Target, Pyrimidine (Deoxy)nucleoside triphosphate pyrophosphohydrolase from Clostridium: MEEKDIVFKTNQSCFIYRVAAIIIKDNRLLMAKHEDYPCYYTVGGKVRINETSEEAVVREAYEETGIEFEIDRLSFIQERFFEIAGEHHHEIVFYFLMKENTNIDLHCRNFTDQGSKESLHWLPIESLNKTYIIPEFFKTKLLGSIVGIEHIVTKE

Starting minibinder: MDVKEIIRQALKYGVLTFDDYDESAERLLEIIRNMYKDEPDFTEEELEKMYEDVEELVKEVSKEMQ

Predicted complex (target, then binder):
């Protein structure tokens, strides 16, 4: 059977269910950057039909890094609401803290399966406030210990 | 609202960062089509031209967002 991303569209609305991996080593956060985009963004992607969020985040992290990460815990659940040209966008994003992995190289940019235009970057967590990143809540929420699950609603 | 502002909003919210280029381009074109569906002078030919150049438009808008 064909695997389908969980996306629902109506005339003026779009709903997407996503996952993101929080990958930290030596107080640095791994984030993706596309050369044509102004921001850094998470390693992650859409959840598929009949796929758990844990399966999705491991799959997406492997696709983007080549590394099979283990999950430490679910840390954040974000509901995002924003509008683009009158179209309502509604996202649910599960953010998983991944266990530290000694196999990942901290000093090199890696190109993802998106070809040579996308690369992975290690960003110092203490400097995130000065960096254009999505999600913005990482700028404050990652400064301390990540314990439990926090529900975040972003309306923009 | 013009097309560059639509692209700017999409980049601001990270809409173009979770999928491949073809899906992102189709999502942008869908948003643009819906915004202009009632405009009598906006044609499918203009949309097809935008689709062919969408990557360059994204680059241009991204540079302007500094």
């Amino acid at each position: 059977m064909e695997e389908k991303d969980i996306v629902f569209k109506t005339n003026q609305s779009c709903f997407i269910y996503r996952v993101a991996a929080i990958i930290i080593k030596d107080n640095r956060l791994l984030m993706a950057k596309h050369e044509d985009y102004p921001c850094y963004y998470t390693v992650g992607g859409k959840v598929r039909i009949n796929e758990t969020s844990e399966e999705a985040v491991v799959r997406e992290a492997y696709e983007e890094t080549g590394i099979e990460f283990e999950i430490d815990r679910l840390s954040f659940i974000q509901e995002r609401f924003f509008e683009i040209a009158g179209e309502h966008h509604h996202e649910i994003v599960f953010y998983f803290l991944m266990k530290e992995n000694t196999n990942i190289d901290l000093h090199c940019r890696n190109f993802t399966d998106q070809g040579s235009k996308e690369s992975l970057h290690w960003l110092p967590i203490e400097s995130l406030n000065k960096t254009y990143i999505i999600p913005e809540f990482f700028k404050t929420k990652l400064l301390g210990s990540i314990v439990g699950i926090e529900h975040i609603v972003t309306k923009e | 609202m013009d097309v560059k502002e639509i692209i700017r909003q999409a980049l601001k919210y990270g809409v173009l960062t979770f999928d491949d280029y073809d899906e992102s381009a189709e999502r942008l074109l869908e948003i643009i089509r819906n915004m202009y569906k009632d405009e009598p002078d906006f044609t499918e030919e203009e949309l097809e031209k935008m689709y062919e150049d969408v990557e360059e438009l994204v680059k241009e808008v991204s540079k302007e967002m500094q």

All structures and binding outcomes here are predicted by computer, and none is measured.

## Variant 1

Y13F+T17Y+S62G is expected to be a stronger binder than the starting design. In the binder's loop, Tyr17 keeps threonine's contacts with target Tyr37 and Tyr41 and extends to Cys39 and Ile134, plausibly burying more nonpolar surface. Binder Phe13 adds target Ile84. Gly62 gives up a hydrogen bond to target Asp36, while binder Gln66 gains one to the Tyr37 backbone and packs against Pro38. The three mutations together define the new parent sequence, the best design so far.

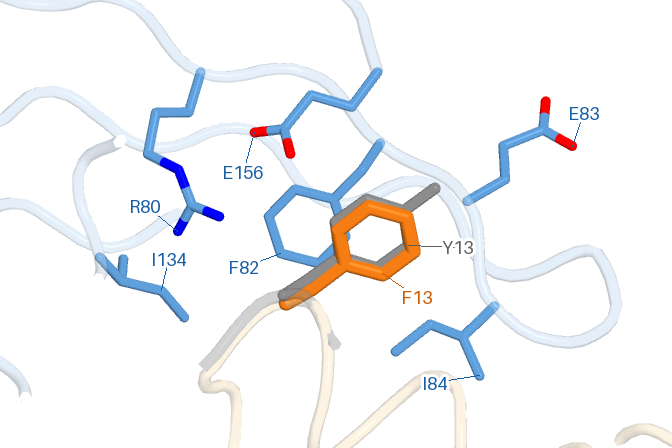
Y13F near target Arg80, Phe82 and Ile84, with the old side chain gray, the new one orange and target residues blue. Each close-up shows one of several predicted models, with close polar atoms joined by dashes; the description keeps to bonds found in a majority of the models.

## Variant 2

The calculation favors A25L+M35Y over the parent sequence. Both mutations lie in the binder's second helix. Tyr35 rests against target Ala85 as methionine did, and position 25 makes no lasting contact either way. Binder Gln9 regains a hydrogen bond to the Ala85 backbone, so the benefit may be indirect. Both mutations are carried forward.

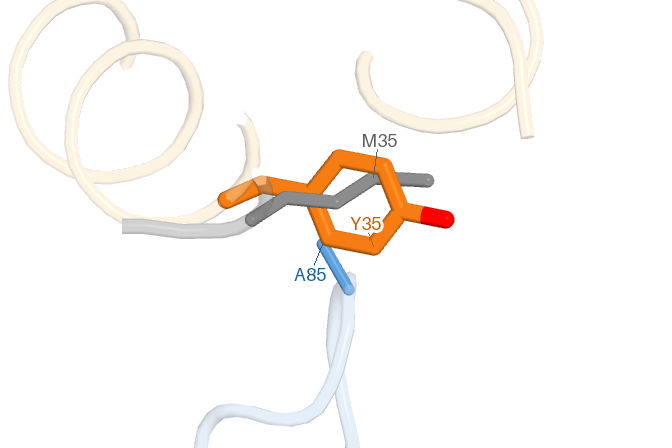
M35Y beside target Ala85.

## Variant 3

Y17N+F18P+Y21K is predicted to weaken binding. The binder loses three aromatic side chains: Asn17 leaves the target patch around Tyr41, Pro18 trades Arg18 and Tyr41 for His34, Tyr37 and Glu118, and Lys21 disengages. Binder Asp19 also loses its salt bridge to target Lys46 and approaches acidic residues, a likely further cost.

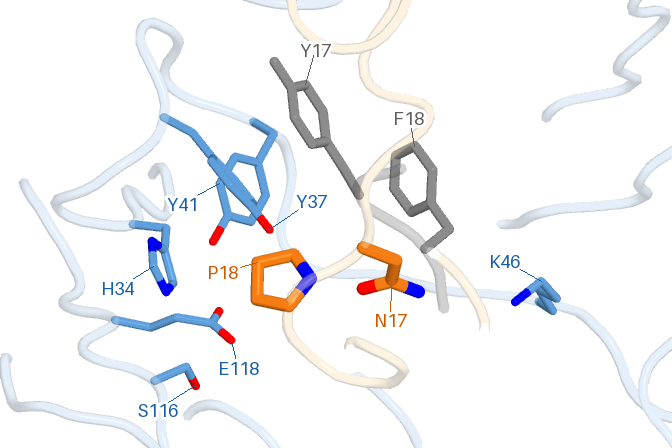
F18P and Y17N near target His34, Tyr37 and Tyr41, with the old binder laid onto the new pose.

## Variant 4

D20N+Y21I leaves predicted binding about unchanged, and the parent sequence stays. Binder position 20 hardly meets the target. Ile21 loses tyrosine's packing against target His34 and its hydrogen bond to Asp36, suggesting that these contacts are dispensable.

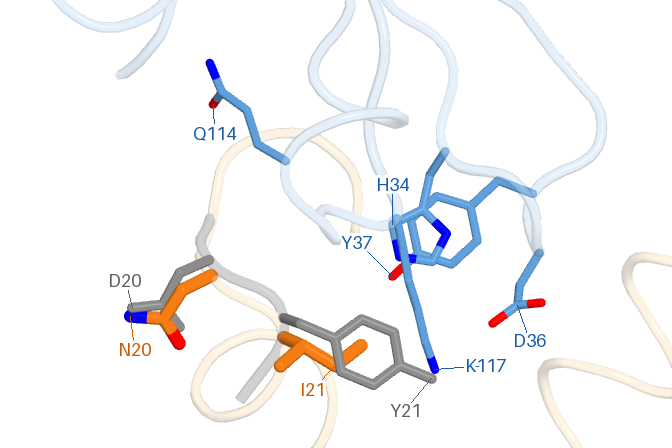
Y21I and D20N near target His34, Asp36 and Gln114.

## Variant 5

Y17V+Y21Q+G62A is inferior by the score. Binder Val17 is too short to reach target Cys39 and Ile134, and Gln21 only grazes His34. With Ala62 in the third helix, binder Gln66 loses its hold on target Tyr37 and Pro38. Any of these losses could contribute.

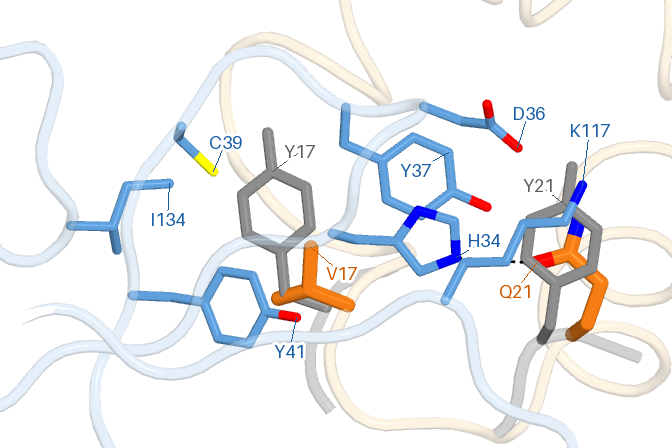
Y17V and Y21Q near target His34, Tyr37, Cys39 and Ile134.

## Variant 6

L11F+M65F is predicted to destabilize the complex greatly. Binder Phe11 keeps leucine's partners, target Tyr37 and Pro38, and Phe65 adds Tyr132 to its Pro38 contact. Binder Gln66, however, lets go of the target. Two rings beside Pro38 may leave it too little room.

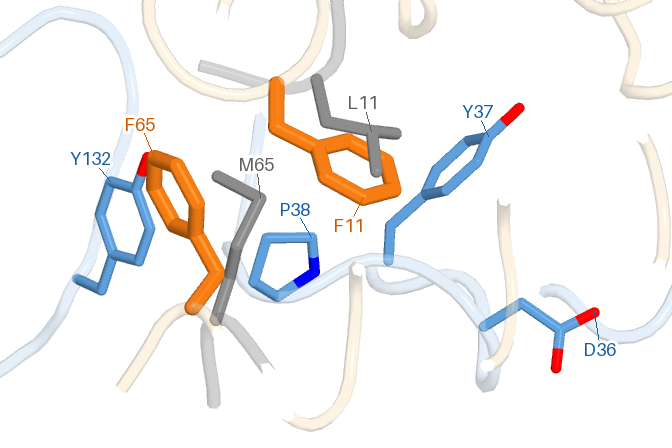
L11F and M65F around target Tyr37, Pro38 and Tyr132.

## Variant 7

V15L+Y17Q+F18G scores about level with the parent sequence and is not adopted. Binder Leu15 still meets target Ile84, Gln17 retains only Tyr41, and Gly18 sheds nearly all of phenylalanine's packing. Binder Ala10 gains Ile84, but the contacts do not explain why losing both rings costs so little.

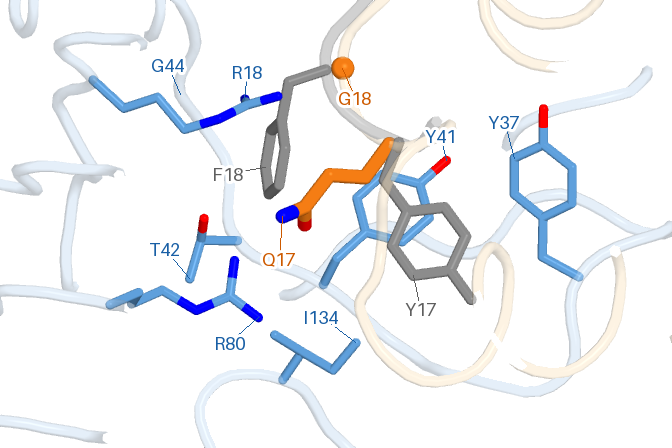
Y17Q and F18G near target Arg18, Tyr41 and Ile134.

## Variant 8

A10S+E30K+Q66L is expected to be a weaker binder. Reversing the charge at binder position 30 removes a salt bridge to target Lys9. Leu66 still touches target Pro38, but its side chain cannot hydrogen-bond, and the bond to the Tyr37 backbone disappears. Ser10, like alanine, only brushes target Ile84. The lost polar contacts are a plausible cause.

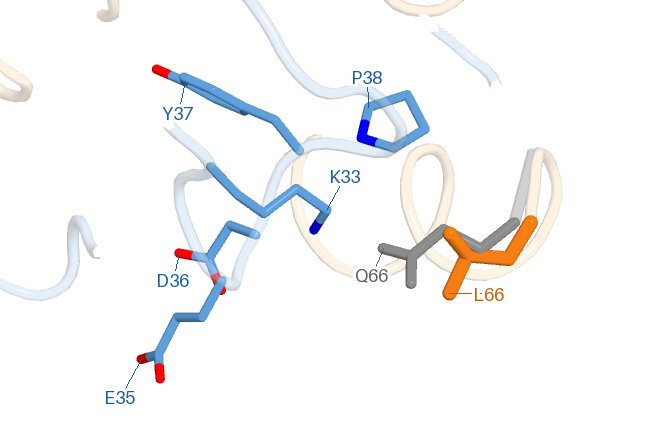
Q66L beside target Tyr37 and Pro38.

## Variant 9

The calculation disfavors L16I+F18Y+M65Y. Each new side chain gains something: Ile16 packs against target Tyr37, Tyr18 hydrogen-bonds to Thr42, and Tyr65 reaches Tyr132. Yet binder Gln66 detaches, as it did with Phe65, which suggests that a ring at position 65 disturbs the binder's C-terminus.

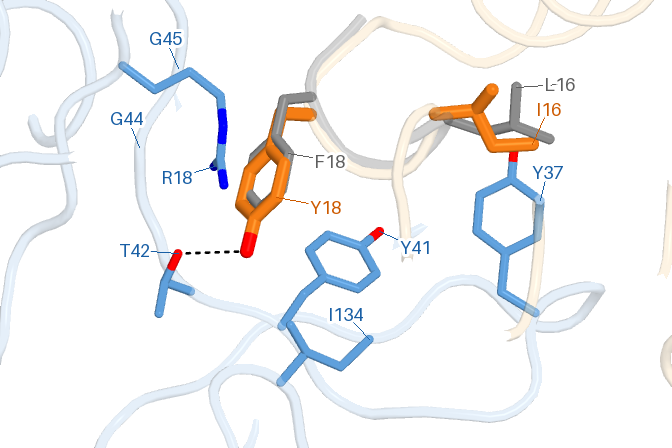
F18Y and L16I near target Arg18, Tyr37 and Thr42.

## Variant 10

Q9W+V15M+Y17F is predicted to weaken binding. Binder Phe17 keeps all of tyrosine's partners, and Met15 adds target His89. In the first helix, Trp9 loses glutamine's hydrogen bond to the target Ala85 backbone and most of its packing against Ile84. That is the clearest loss, though it is not tested alone.

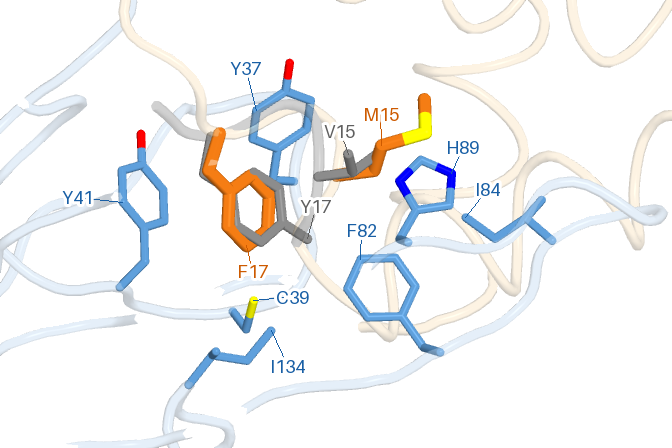
Y17F and V15M near target Tyr41, Ile84 and His89.

## Variant 11

K37R+G62P is far inferior by the score. Binder Arg37 scarcely reaches the target. Pro62 contacts target Pro38, but proline lacks the backbone NH that a helix needs. It may distort the end of the third helix, consistent with binder Gln66 losing both its contacts.

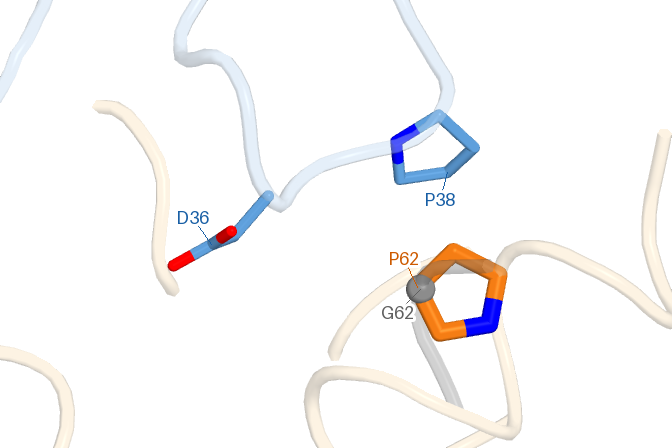
G62P beside target Asp36 and Pro38.

## Variant 12

Q9E+L11F+V15P has little predicted effect, so the parent sequence stands. Binder Glu9 preserves glutamine's contacts, and Phe11 adds a backbone hydrogen bond to target Tyr132. Pro15 moves onto target Tyr37 and Tyr41, while binder Tyr17 shifts toward Ile16 and Lys46 of the target. Phe11 is tolerated here, hinting that Phe65 or the pairing causes the drop in variant 6.

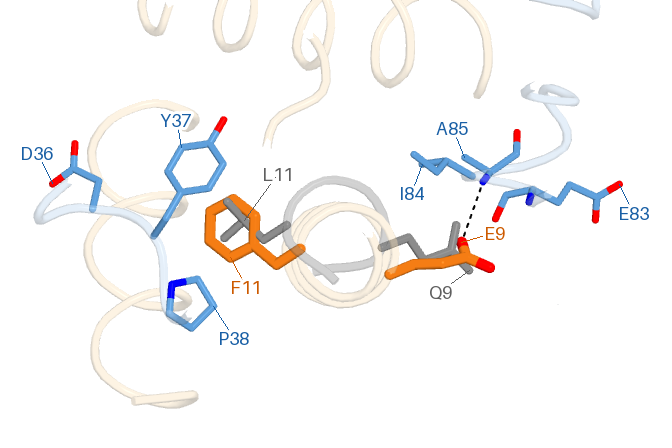
L11F and Q9E near target Tyr37, Pro38, Ile84 and Ala85.

## Variant 13

F13Y+Y35D+Q66V is predicted to destabilize the complex. Binder Tyr13 keeps phenylalanine's contacts. Asp35 places a charge against nonpolar target Ala85, and Val66 loses the hydrogen bond to the target Tyr37 backbone. These two mutations seem the likelier causes.

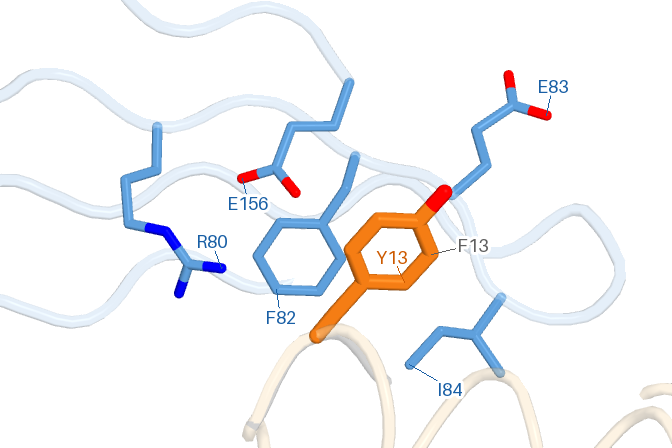
F13Y near target Arg80, Phe82 and Glu156.

## Variant 14

Y21N+E30R+I31R is expected to be a much weaker binder. Binder Asn21 leaves target His34 and Asp36, and Arg30 forfeits the salt bridge to Lys9. Arg31 forms one with target Glu87, but also lays a charged side chain against hydrophobic Ile84, which may offset the gain.

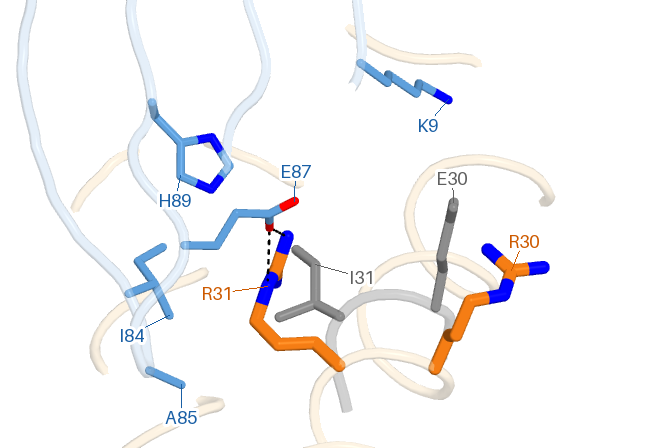
I31R and E30R near target Lys9, Ile84 and Glu87.

## Variant 15

L16F+F18G+E46K is predicted to strengthen binding and becomes the parent sequence. Binder Phe16 only skims target Tyr37, and Lys46 is off the interface. Gly18 gives up packing against target Arg18, which now hydrogen-bonds to the backbone of binder Val15 and pairs with binder Asp19. Removing the ring may let the loop settle around the arginine, although these bonds do not appear with Gly18 in variant 7.

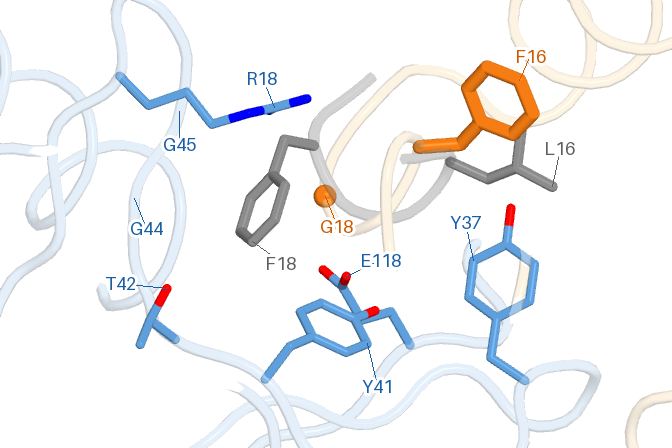
F18G and L16F near target Arg18, Tyr37 and Tyr41.

## Variant 16

The calculation strongly disfavors Y17V+I31K+K59Y. Binder Val17 keeps only Tyr41 of its former target partners, though it gains a backbone bond to Arg18 and binder Phe16 fills in. Lys31 pairs with target Glu87 as binder Arg27 loses that salt bridge, so one ion pair merely replaces another. Tyr59 still packs against target Asp36 but cannot complement its charge.

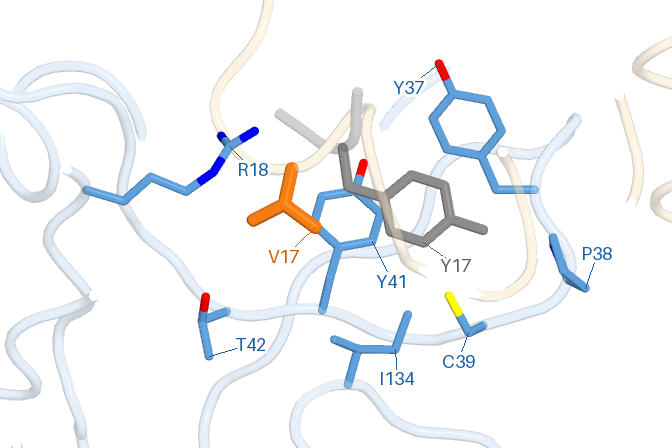
Y17V near target Arg18, Tyr37, Tyr41 and Ile134.

## Variant 17

L11Y+F16L+K59M is predicted to weaken binding sharply. Binder Tyr11 and Leu16 keep their predecessors' contacts, but the backbone bond from binder Val15 to target Arg18 disappears. Met59 removes a positive charge near target Lys117, yet also near Asp36, where it may be useful. The contacts explain the size of the drop poorly.

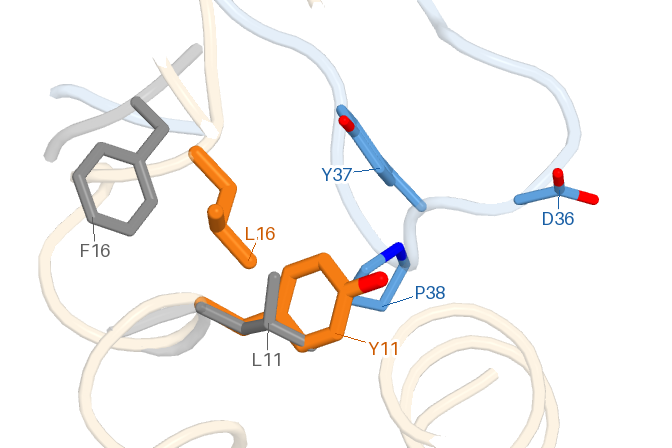
L11Y and F16L near target Tyr37 and Pro38.

## Variant 18

F13Y+G62S is neither favored nor disfavored, and is not adopted. Binder Tyr13 matches phenylalanine's contacts. Ser62 hydrogen-bonds to the target Asp36 backbone while binder Gln66 loses its bond to Tyr37, apparently an even exchange. These two reversions point to T17Y as the likely source of the gain in variant 1, albeit in a changed background.

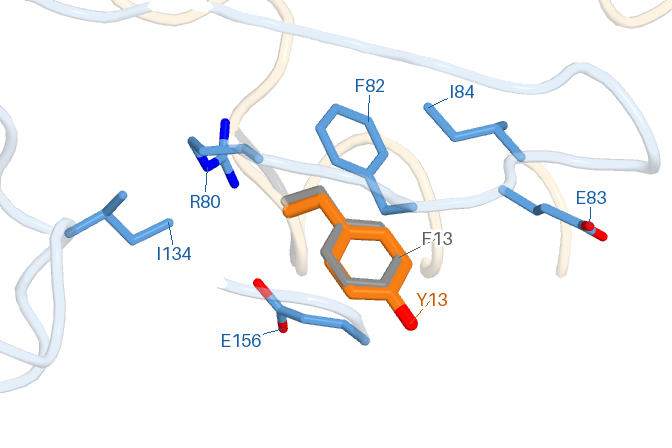
F13Y near target Arg80, Phe82 and Glu156.

## What the predictions favor

The best design is variant 15, which carries Y13F+L16F+T17Y+F18G+A25L+M35Y+E46K+S62G. It has a confidently modelled interface and is expected to be a far stronger binder than the starting design.

Final sequence: MDVKEIIRQALKFGVFYGDDYDESLERLLEIIRNYYKDEPDFTEEKLEKMYEDVEELVKEVGKEMQ

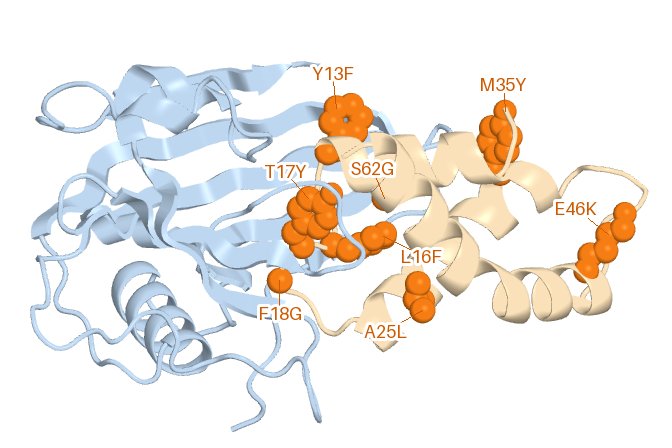
The final complex, with the target pale blue, the binder pale orange and side chains that differ from the start as orange spheres.

The predictions favor nonpolar cover on two target surfaces. Around target Phe82, Ile84 and Ala85, the binder offers phenylalanine or tyrosine at 13, along with Val15, Ile31 and Tyr35. Around target Tyr37, Pro38 and Tyr41, it offers Leu11, Met65 and Tyr17, though the last can be replaced when the loop changes with it.

Polar contacts border these patches. The favored binder has glutamine or glutamate at 9 for the target Ala85 backbone, Gln66 or Ser62 for the backbone at Asp36 and Tyr37, and Gly18 beside Asp19, which pairs with target Arg18 and Lys46. Glycine or serine suits binder position 62.

The disfavored binder mutations include rings at 65, proline at 62, positive charges at 30 or 31, aspartate at 35, and replacement of Lys59 or Gln66. All appear only in combinations, so their individual costs remain uncertain.